Fitting a nanobody to the immunity protein Imm1

The site on Imm1, from Amycolatopsis mediterranei, poses a mixed chemical problem. Aromatic and aliphatic side chains that favor burial lie beside glutamines and loop backbone, which need hydrogen-bond partners once water is displaced. A binder has to accommodate both.

Target, possibly one domain of the protein: MVALDIWYRQAGPDNTHPEGATTTVDTVDELNNFIDEVLDETEGYAVPPMIQVAVSGDYNAPVLDVGLGPEYGFIQCLSADGGWSLGDAKCTGHVTYDYMAHAREIPANAEIPLEQVRVAMEQFLTTGTKPKAISWQQPADA

Starting nanobody: QVQLVESGGGLVQAEGSLRLSCLVSGDSFIGSPVGWYRQAPGKQREFVARILNRFAIHYADSVRGRFTISKDNSKKTLYLQMGSLQPEDTAVYYCRLDASKAYWGQGTQVTVSS

Here is the predicted structure of the unmutated complex.
Amino acid sequence: MVALDIWYRQAGPDNTHPEGATTTVDTVDELNNFIDEVLDETEGYAVPPMIQVAVSGDYNAPVLDVGLGPEYGFIQCLSADGGWSLGDAKCTGHVTYDYMAHAREIPANAEIPLEQVRVAMEQFLTTGTKPKAISWQQPADA
Amino acid sequence: QVQLVESGGGLVQAEGSLRLSCLVSGDSFIGSPVGWYRQAPGKQREFVARILNRFAIHYADSVRGRFTISKDNSKKTLYLQMGSLQPEDTAVYYCRLDASKAYWGQGTQVTVSS
Repeated sequence: MVALDIWYRQAGPDNTHPEGATTTVDTVDELNNFIDEVLDETEGYAVPPMIQVAVSGDYNAPVLDVGLGPEYGFIQCLSADGGWSLGDAKCTGHVTYDYMAHAREIPANAEIPLEQVRVAMEQFLTTGTKPKAISWQQPADA
Repeated sequence: QVQLVESGGGLVQAEGSLRLSCLVSGDSFIGSPVGWYRQAPGKQREFVARILNRFAIHYADSVRGRFTISKDNSKKTLYLQMGSLQPEDTAVYYCRLDASKAYWGQGTQVTVSS
């Protein structure tokens, strides 16, 4: 079990910081409560939010970009051996997520059900390593 | 695709300073971990410094206090300010960005004479 540092636009009409303040979670309940708060704050948004997650104090661990839509999200593992989550391989094109007022275009086939995002994030909190509970795209290593 | 171009290397005397730049093309710069590595002749490439955001900066012990990493998101440029340079800092310095894989620049030579 590790602690996770999370960057996300903080709640409030006057939050203008492009990177937001660091939120640290170290329990599954804290992680899920944070995800629920993001989903509640962004309910009805045309463009769903993305958060960024790192292992607290471990700069050799992967960093995750995590999309949080009401039915679907995504994960991108940012590392030498990273990748996009793999959802419906038949989906084509791109979808847009919002990270701190910066548009992020992601492959449409990277979207996975939100519940799979939650399971992967619980595993990341437990292990501090690339989650194995979801499928990953293999663009270069078949 | 992501391309990285380093500049600012050169020949400098010991105790001197240099500033390296890395221009990053592509849409991933703002949210991606970016950093500097170096490779001296006959040695393996080694970590120098890495930045994710202003709250997440890490240095190798050998450069802490002498080097400062920073980035300018609007210019999509990563910097390394190098001070108090010593002959053992002589190396090719590489910029690296982590997305779904690691992206590397071609490197810039830094030579510190005594």

Residues are numbered sequentially along each chain, not by an antibody scheme. All structures and outcomes here come from computation, with no experimental measurement. Every mutation is in the binder, and each mutant is compared with the baseline, the best design so far.

Q: Is L52I+S100N bad news for binding?

A: No, it is predicted to be good news, and both mutations enter the baseline. In CDR2, I52 keeps leucine's packing on target W7 and V63 but leaves target Q52. In CDR3, N100 keeps serine's hydrogen bonds to target Q76 and G82, trading one to target W84 for packing on G83. Binder N53 replaces the G31 backbone as partner to target Q52, while binder Y37 and R50 make new contacts with target Y59. Neither mutation can be credited alone.

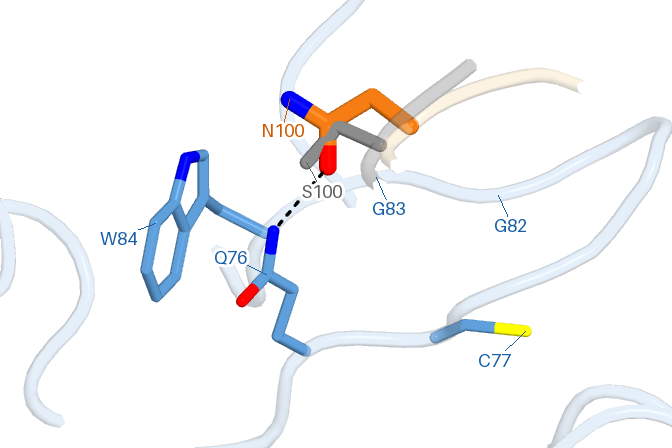
S100N near target Q76, G82, G83 and W84, with the old side chain gray, the new one orange and target residues blue. Throughout, dashed lines are the polar contacts of just the one model drawn; a bond that most other predictions lack is treated as absent in the text.

Q: Does F55L affect how the binder holds the target?

A: It seems to: predicted binding improves, and L55 is carried forward. In CDR2, phenylalanine rests on target G20 and M100, whereas leucine lies against target W7, G20 and A21. The binder's G31 backbone also regains its hydrogen bond to target Q52. Leucine may fit more comfortably beside the tryptophan.

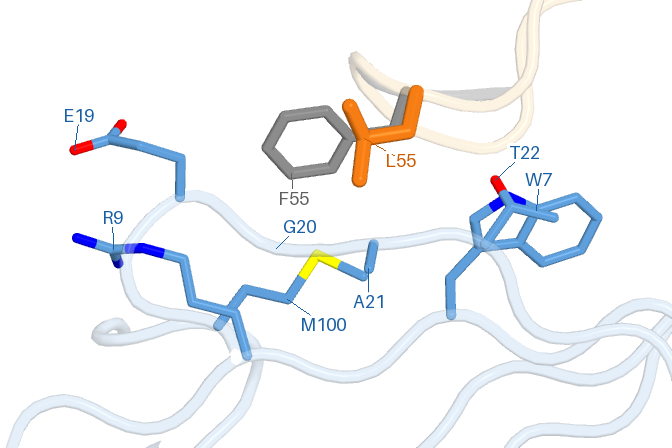
F55L with target W7, G20, A21 and M100.

Q: With R50L, would the complex be more or less stable?

A: About equally stable in the model, so R50 stays. This CDR2 arginine packs on target Y59, which leucine only grazes, while binder N53 gains contact with target Q10. The positive charge appears dispensable when a nonpolar side chain takes its place.

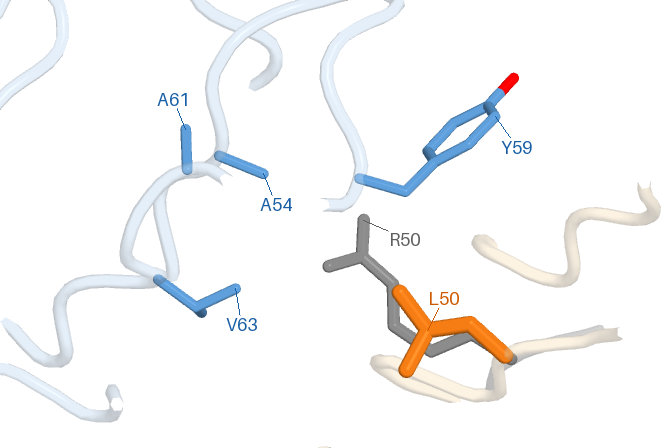
R50L beside target A54, Y59, A61 and V63.

Q: Is R50Q likely to make the binder stickier?

A: No, it is predicted to be far less sticky, and the baseline stands. Glutamine gives up most of the contact with target Y59, but so does leucine, so contacts alone do not explain the difference. Perhaps a polar amide is costly where arginine's hydrocarbon stem or leucine can sit.

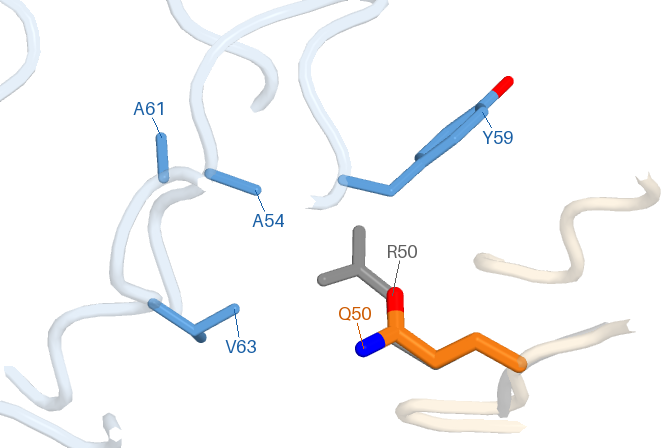
R50Q beside target A54, Y59, A61 and V63.

Q: Does L55W+A99L spell trouble for binding?

A: No, it is computed to be neither good nor bad, and neither mutation is kept. W55 retains target G20 and A21 and swaps W7 for M100. In CDR3, L99 makes the same backbone hydrogen bond to target S79 as alanine, a bond that needs no particular side chain. The extra bulk brings no net gain, though opposing effects could cancel.

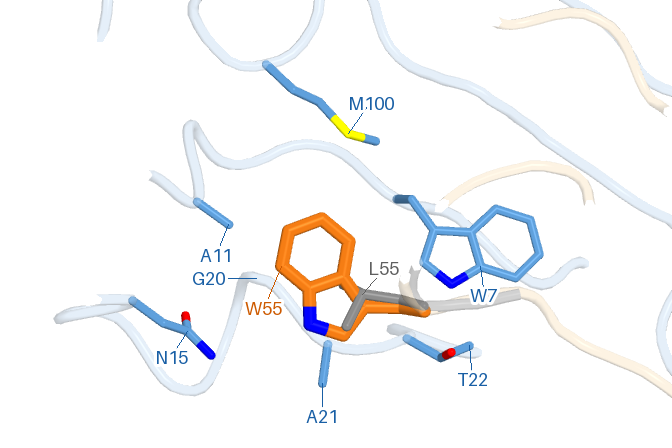
L55W with target W7, G20, A21 and M100.

Q: Does L55I make a difference to binding?

A: It seems to: modelled binding weakens, so L55 remains. Isoleucine keeps target W7, G20 and A21 and adds E19, but binder G31 loses its hydrogen bond to target Q52. Branching next to the backbone may shift the binder enough to outweigh the added contact.

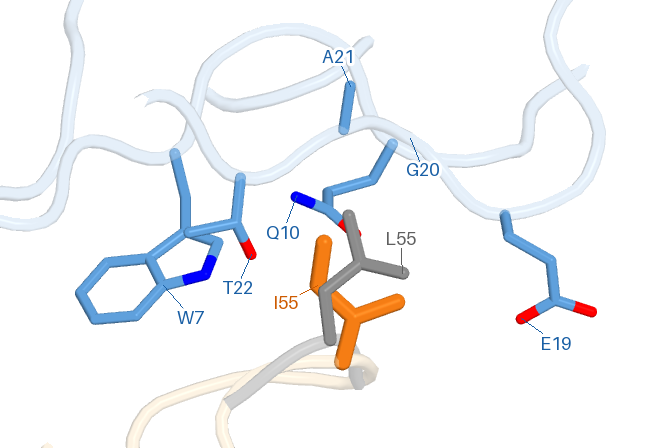
L55I with target W7, E19, G20 and A21.

Q: If R54V goes in, what happens to the stability of the complex?

A: It is predicted to fall, and the mutant is set aside. R54, in CDR2, only brushes target E19, and valine has no lasting contact. Again the bond from binder G31 to target Q52 disappears, suggesting an indirect effect through loop shape.

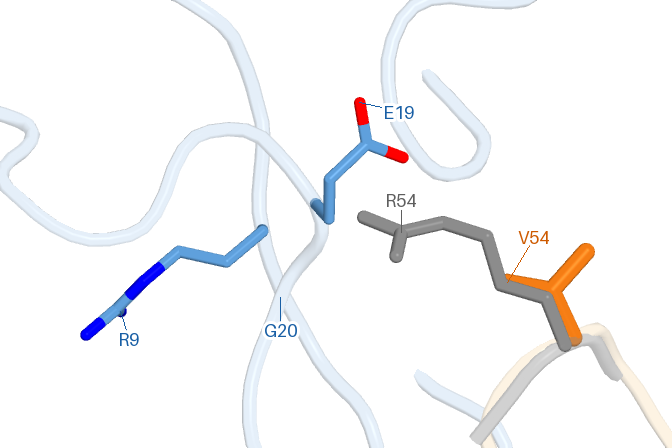
R54V near target R9, E19 and G20.

Q: Would N53W give a stickier binder?

A: No, likely a far less sticky one by the prediction, so N53 stays. This CDR2 asparagine packs on target W7 and M100 while hydrogen-bonding to target Q52. With tryptophan, the model finds no reliable binding arrangement. The large ring probably cannot fit the space or reproduce the amide's bond.

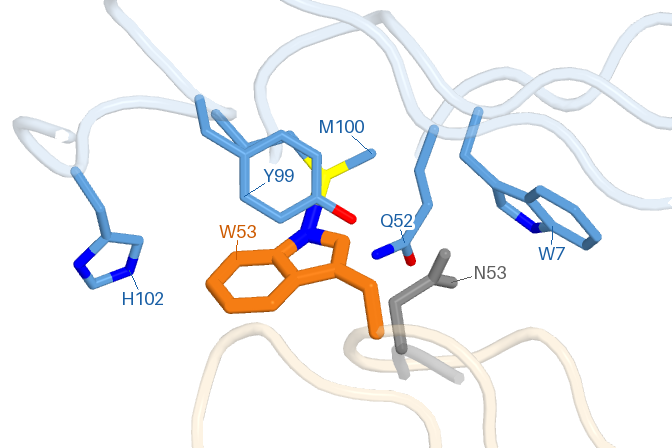
N53W among target W7, Q52, Y99 and M100.

Q: Is R54H bad news for the binder?

A: No, predicted binding is about the same, and the baseline is unchanged. Histidine loses the faint contact with target E19, as valine does, but the binder's G31 bond survives. Valine's penalty therefore seems to come from something other than losing E19, perhaps its branched shape.

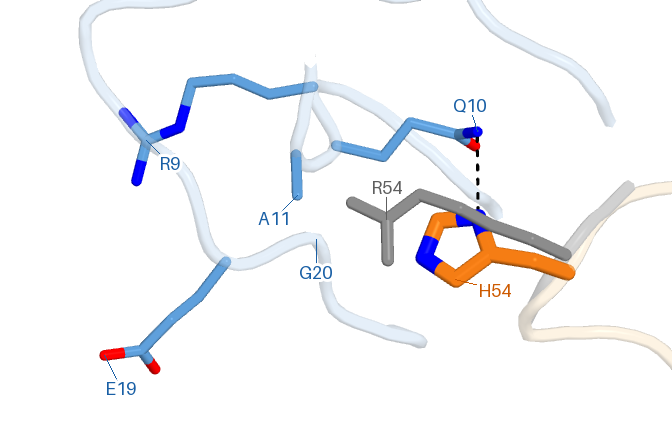
R54H near target R9, E19 and G20.

Q: Does R50T affect binding?

A: It seems to: predicted binding weakens greatly, and R50 is retained. Arginine lies against target Y59, while the threonine mutant cannot be placed on the target with confidence. A short, polar side chain may leave this space poorly filled.

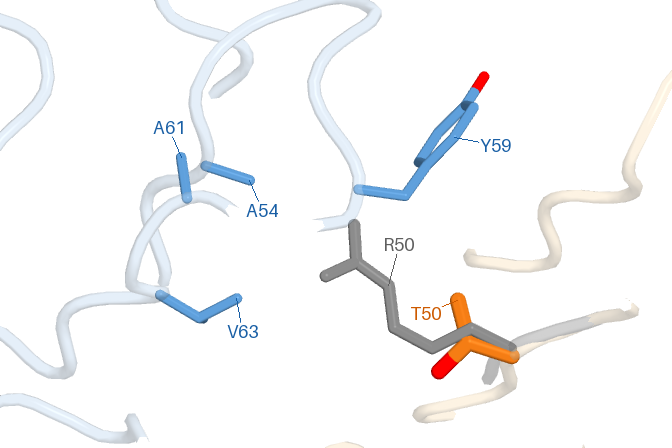
R50T laid onto the earlier design's pose, beside target A54, Y59 and V63.

Q: Would G31L+R54L leave the complex more or less stable?

A: Much less stable in the model, and both mutations are dropped. In CDR1, L31 keeps the backbone bond to target Q52 and adds packing on target Y99 and H102. L54, like arginine, just skims target E19. However, binder I52 loses target V63, and binder N53 loses target W7 and Q52. The new leucine contacts may displace CDR2, but the blame cannot be assigned to either mutation alone.

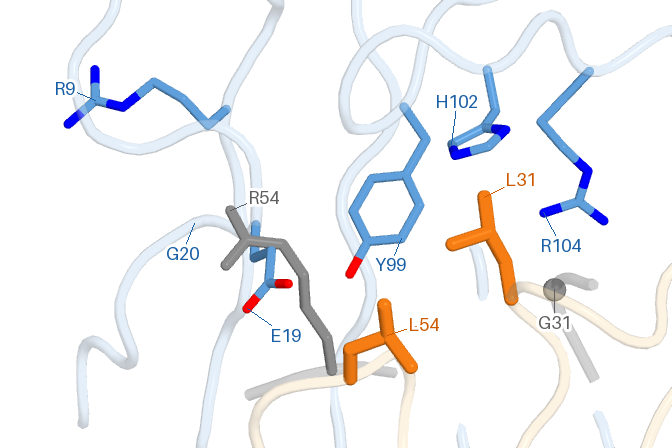
G31L+R54L with target E19, Y99 and H102.

Q: Is the binder likely to be stickier with R50N?

A: No, it is expected to be much less sticky, so the baseline holds. In place of arginine's packing on target Y59, there is no trustworthy model of the complex. Asparagine is close to the tolerated leucine in size, which points to polarity as the problem.

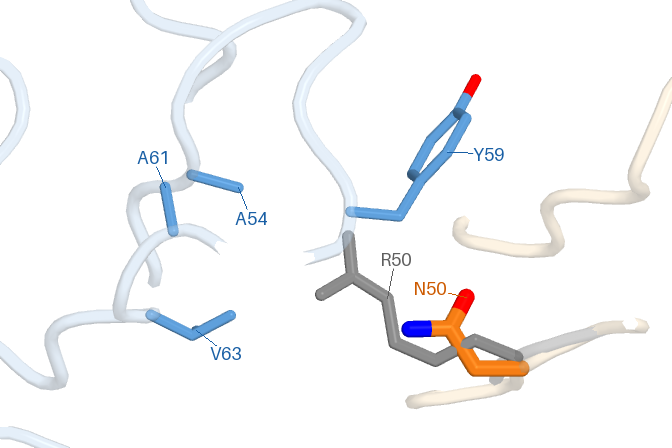
R50N laid onto the earlier design's pose, beside target A54, Y59 and V63.

Q: Is A102R bad for binding?

A: No, it is predicted to be good, and R102 joins the baseline. This CDR3 position keeps its backbone bond to target S79 and its packing on target A80, while the longer side chain hydrogen-bonds to the backbone of target N60. Binder R96 also gains bonds to target N60 and the Y59 backbone. Arginine's reach and hydrogen-bond donors appear well suited to this loop.

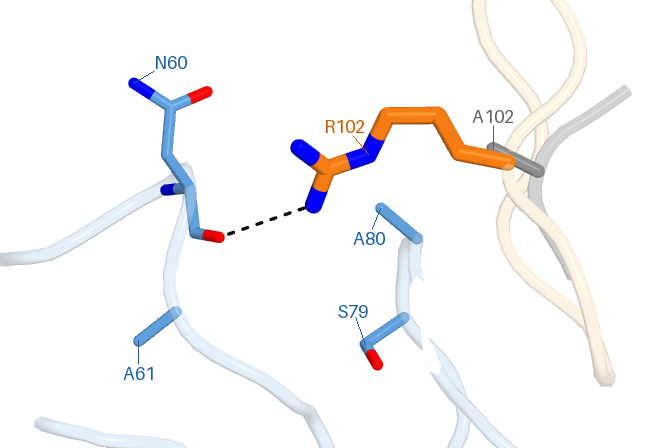
A102R with target N60, A61, S79 and A80.

Q: Does R50E change how well the binder binds?

A: It seems to: computed binding is far weaker, and the mutation is discarded. Glutamate hardly reaches target Y59, and framework residue Y37 of the binder loses its bond to that tyrosine's backbone. A new bond from binder N53 to target Y99 does not compensate. A carboxylate is probably costly to bury here, especially near target D58.

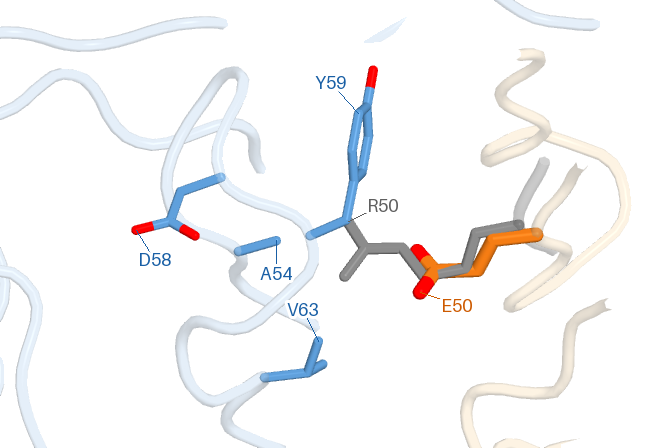
R50E beside target A54, D58, Y59 and V63.

Q: With R96Q+N100A, is the complex more or less stable?

A: Far less stable by the prediction, so both CDR3 residues stay as they are. Q96 loses arginine's bonds to target Y59 and N60. A100 keeps the backbone bond to target G82 but loses Q76 and G83. Binder R50 replaces Y37 in bonding to the target Y59 backbone, binder N53 leaves target M100, and binder H58 leaves target W7. Lost hydrogen bonds are a plausible cause, though each mutation's share is unknown.

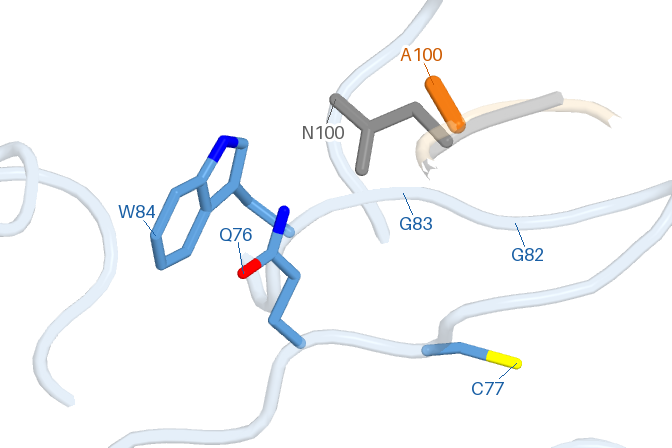
N100A with target Q76, G82, G83 and W84.

Q: Is R102F likely to make the binder stickier?

A: No, it is predicted to be less sticky, and R102 stays. Phenylalanine packs on target S79 and A80, but the hydrogen bonds to target N60 and S79 vanish, and binder D98 loses target L78 and S79. Bulk alone seems a poor substitute for arginine's polar tip.

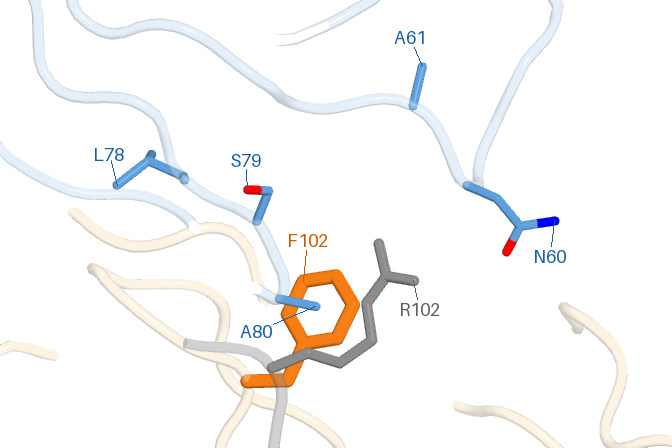
R102F with target N60, L78, S79 and A80.

Q: Does N53L bode ill for binding?

A: Yes, predicted binding is far worse, and N53 is kept. Leucine packs on target Y99 instead of W7 and M100 and cannot hydrogen-bond to target Q52. Binder G31 loses its bond to that glutamine too, while binder L55 gains target E19. Since leucine is near asparagine in size, the amide itself probably matters.

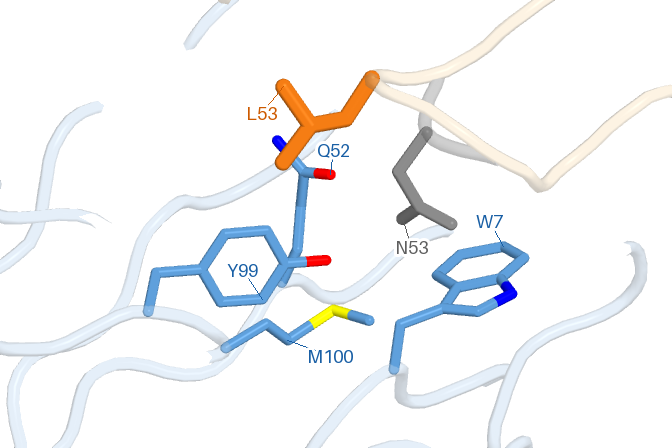
N53L among target W7, Q52, Y99 and M100.

The best design overall carries L52I+F55L+S100N+A102R and is predicted to bind far better than the starting nanobody.

Final sequence: QVQLVESGGGLVQAEGSLRLSCLVSGDSFIGSPVGWYRQAPGKQREFVARIINRLAIHYADSVRGRFTISKDNSKKTLYLQMGSLQPEDTAVYYCRLDANKRYWGQGTQVTVSS

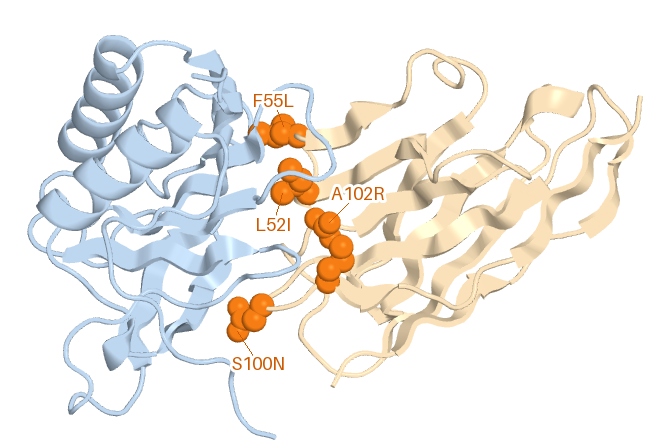
The final complex, with the target pale blue, the binder pale orange and the side chains that differ from the start as orange spheres.

The predictions favor nonpolar packing bordered by well-placed hydrogen bonds. Binder P33 and I52 cover the patch formed by target W7, V63 and L78, with leucine the preferred residue at binder position 55, by target G20. Binder position 53 favors a small amide that, along with the G31 backbone, bonds to target Q52.

Around target Y59, the models favor binder Y37 for bonding, F47 and H58 for packing, and arginine at binder position 50, where leucine is also tolerated. In CDR3, they favor R96 and R102 reaching the target's Y59 and N60 loop, N100 bonding to target Q76, and backbone pairing with target S79 and G82.

The predictions argue against shorter polar or acidic side chains at binder position 50, leucine or tryptophan at 53, valine at 54, isoleucine at 55 and phenylalanine at 102, as well as the pairs G31L+R54L and R96Q+N100A. On this target, added packing tends not to pay when it costs existing hydrogen bonds.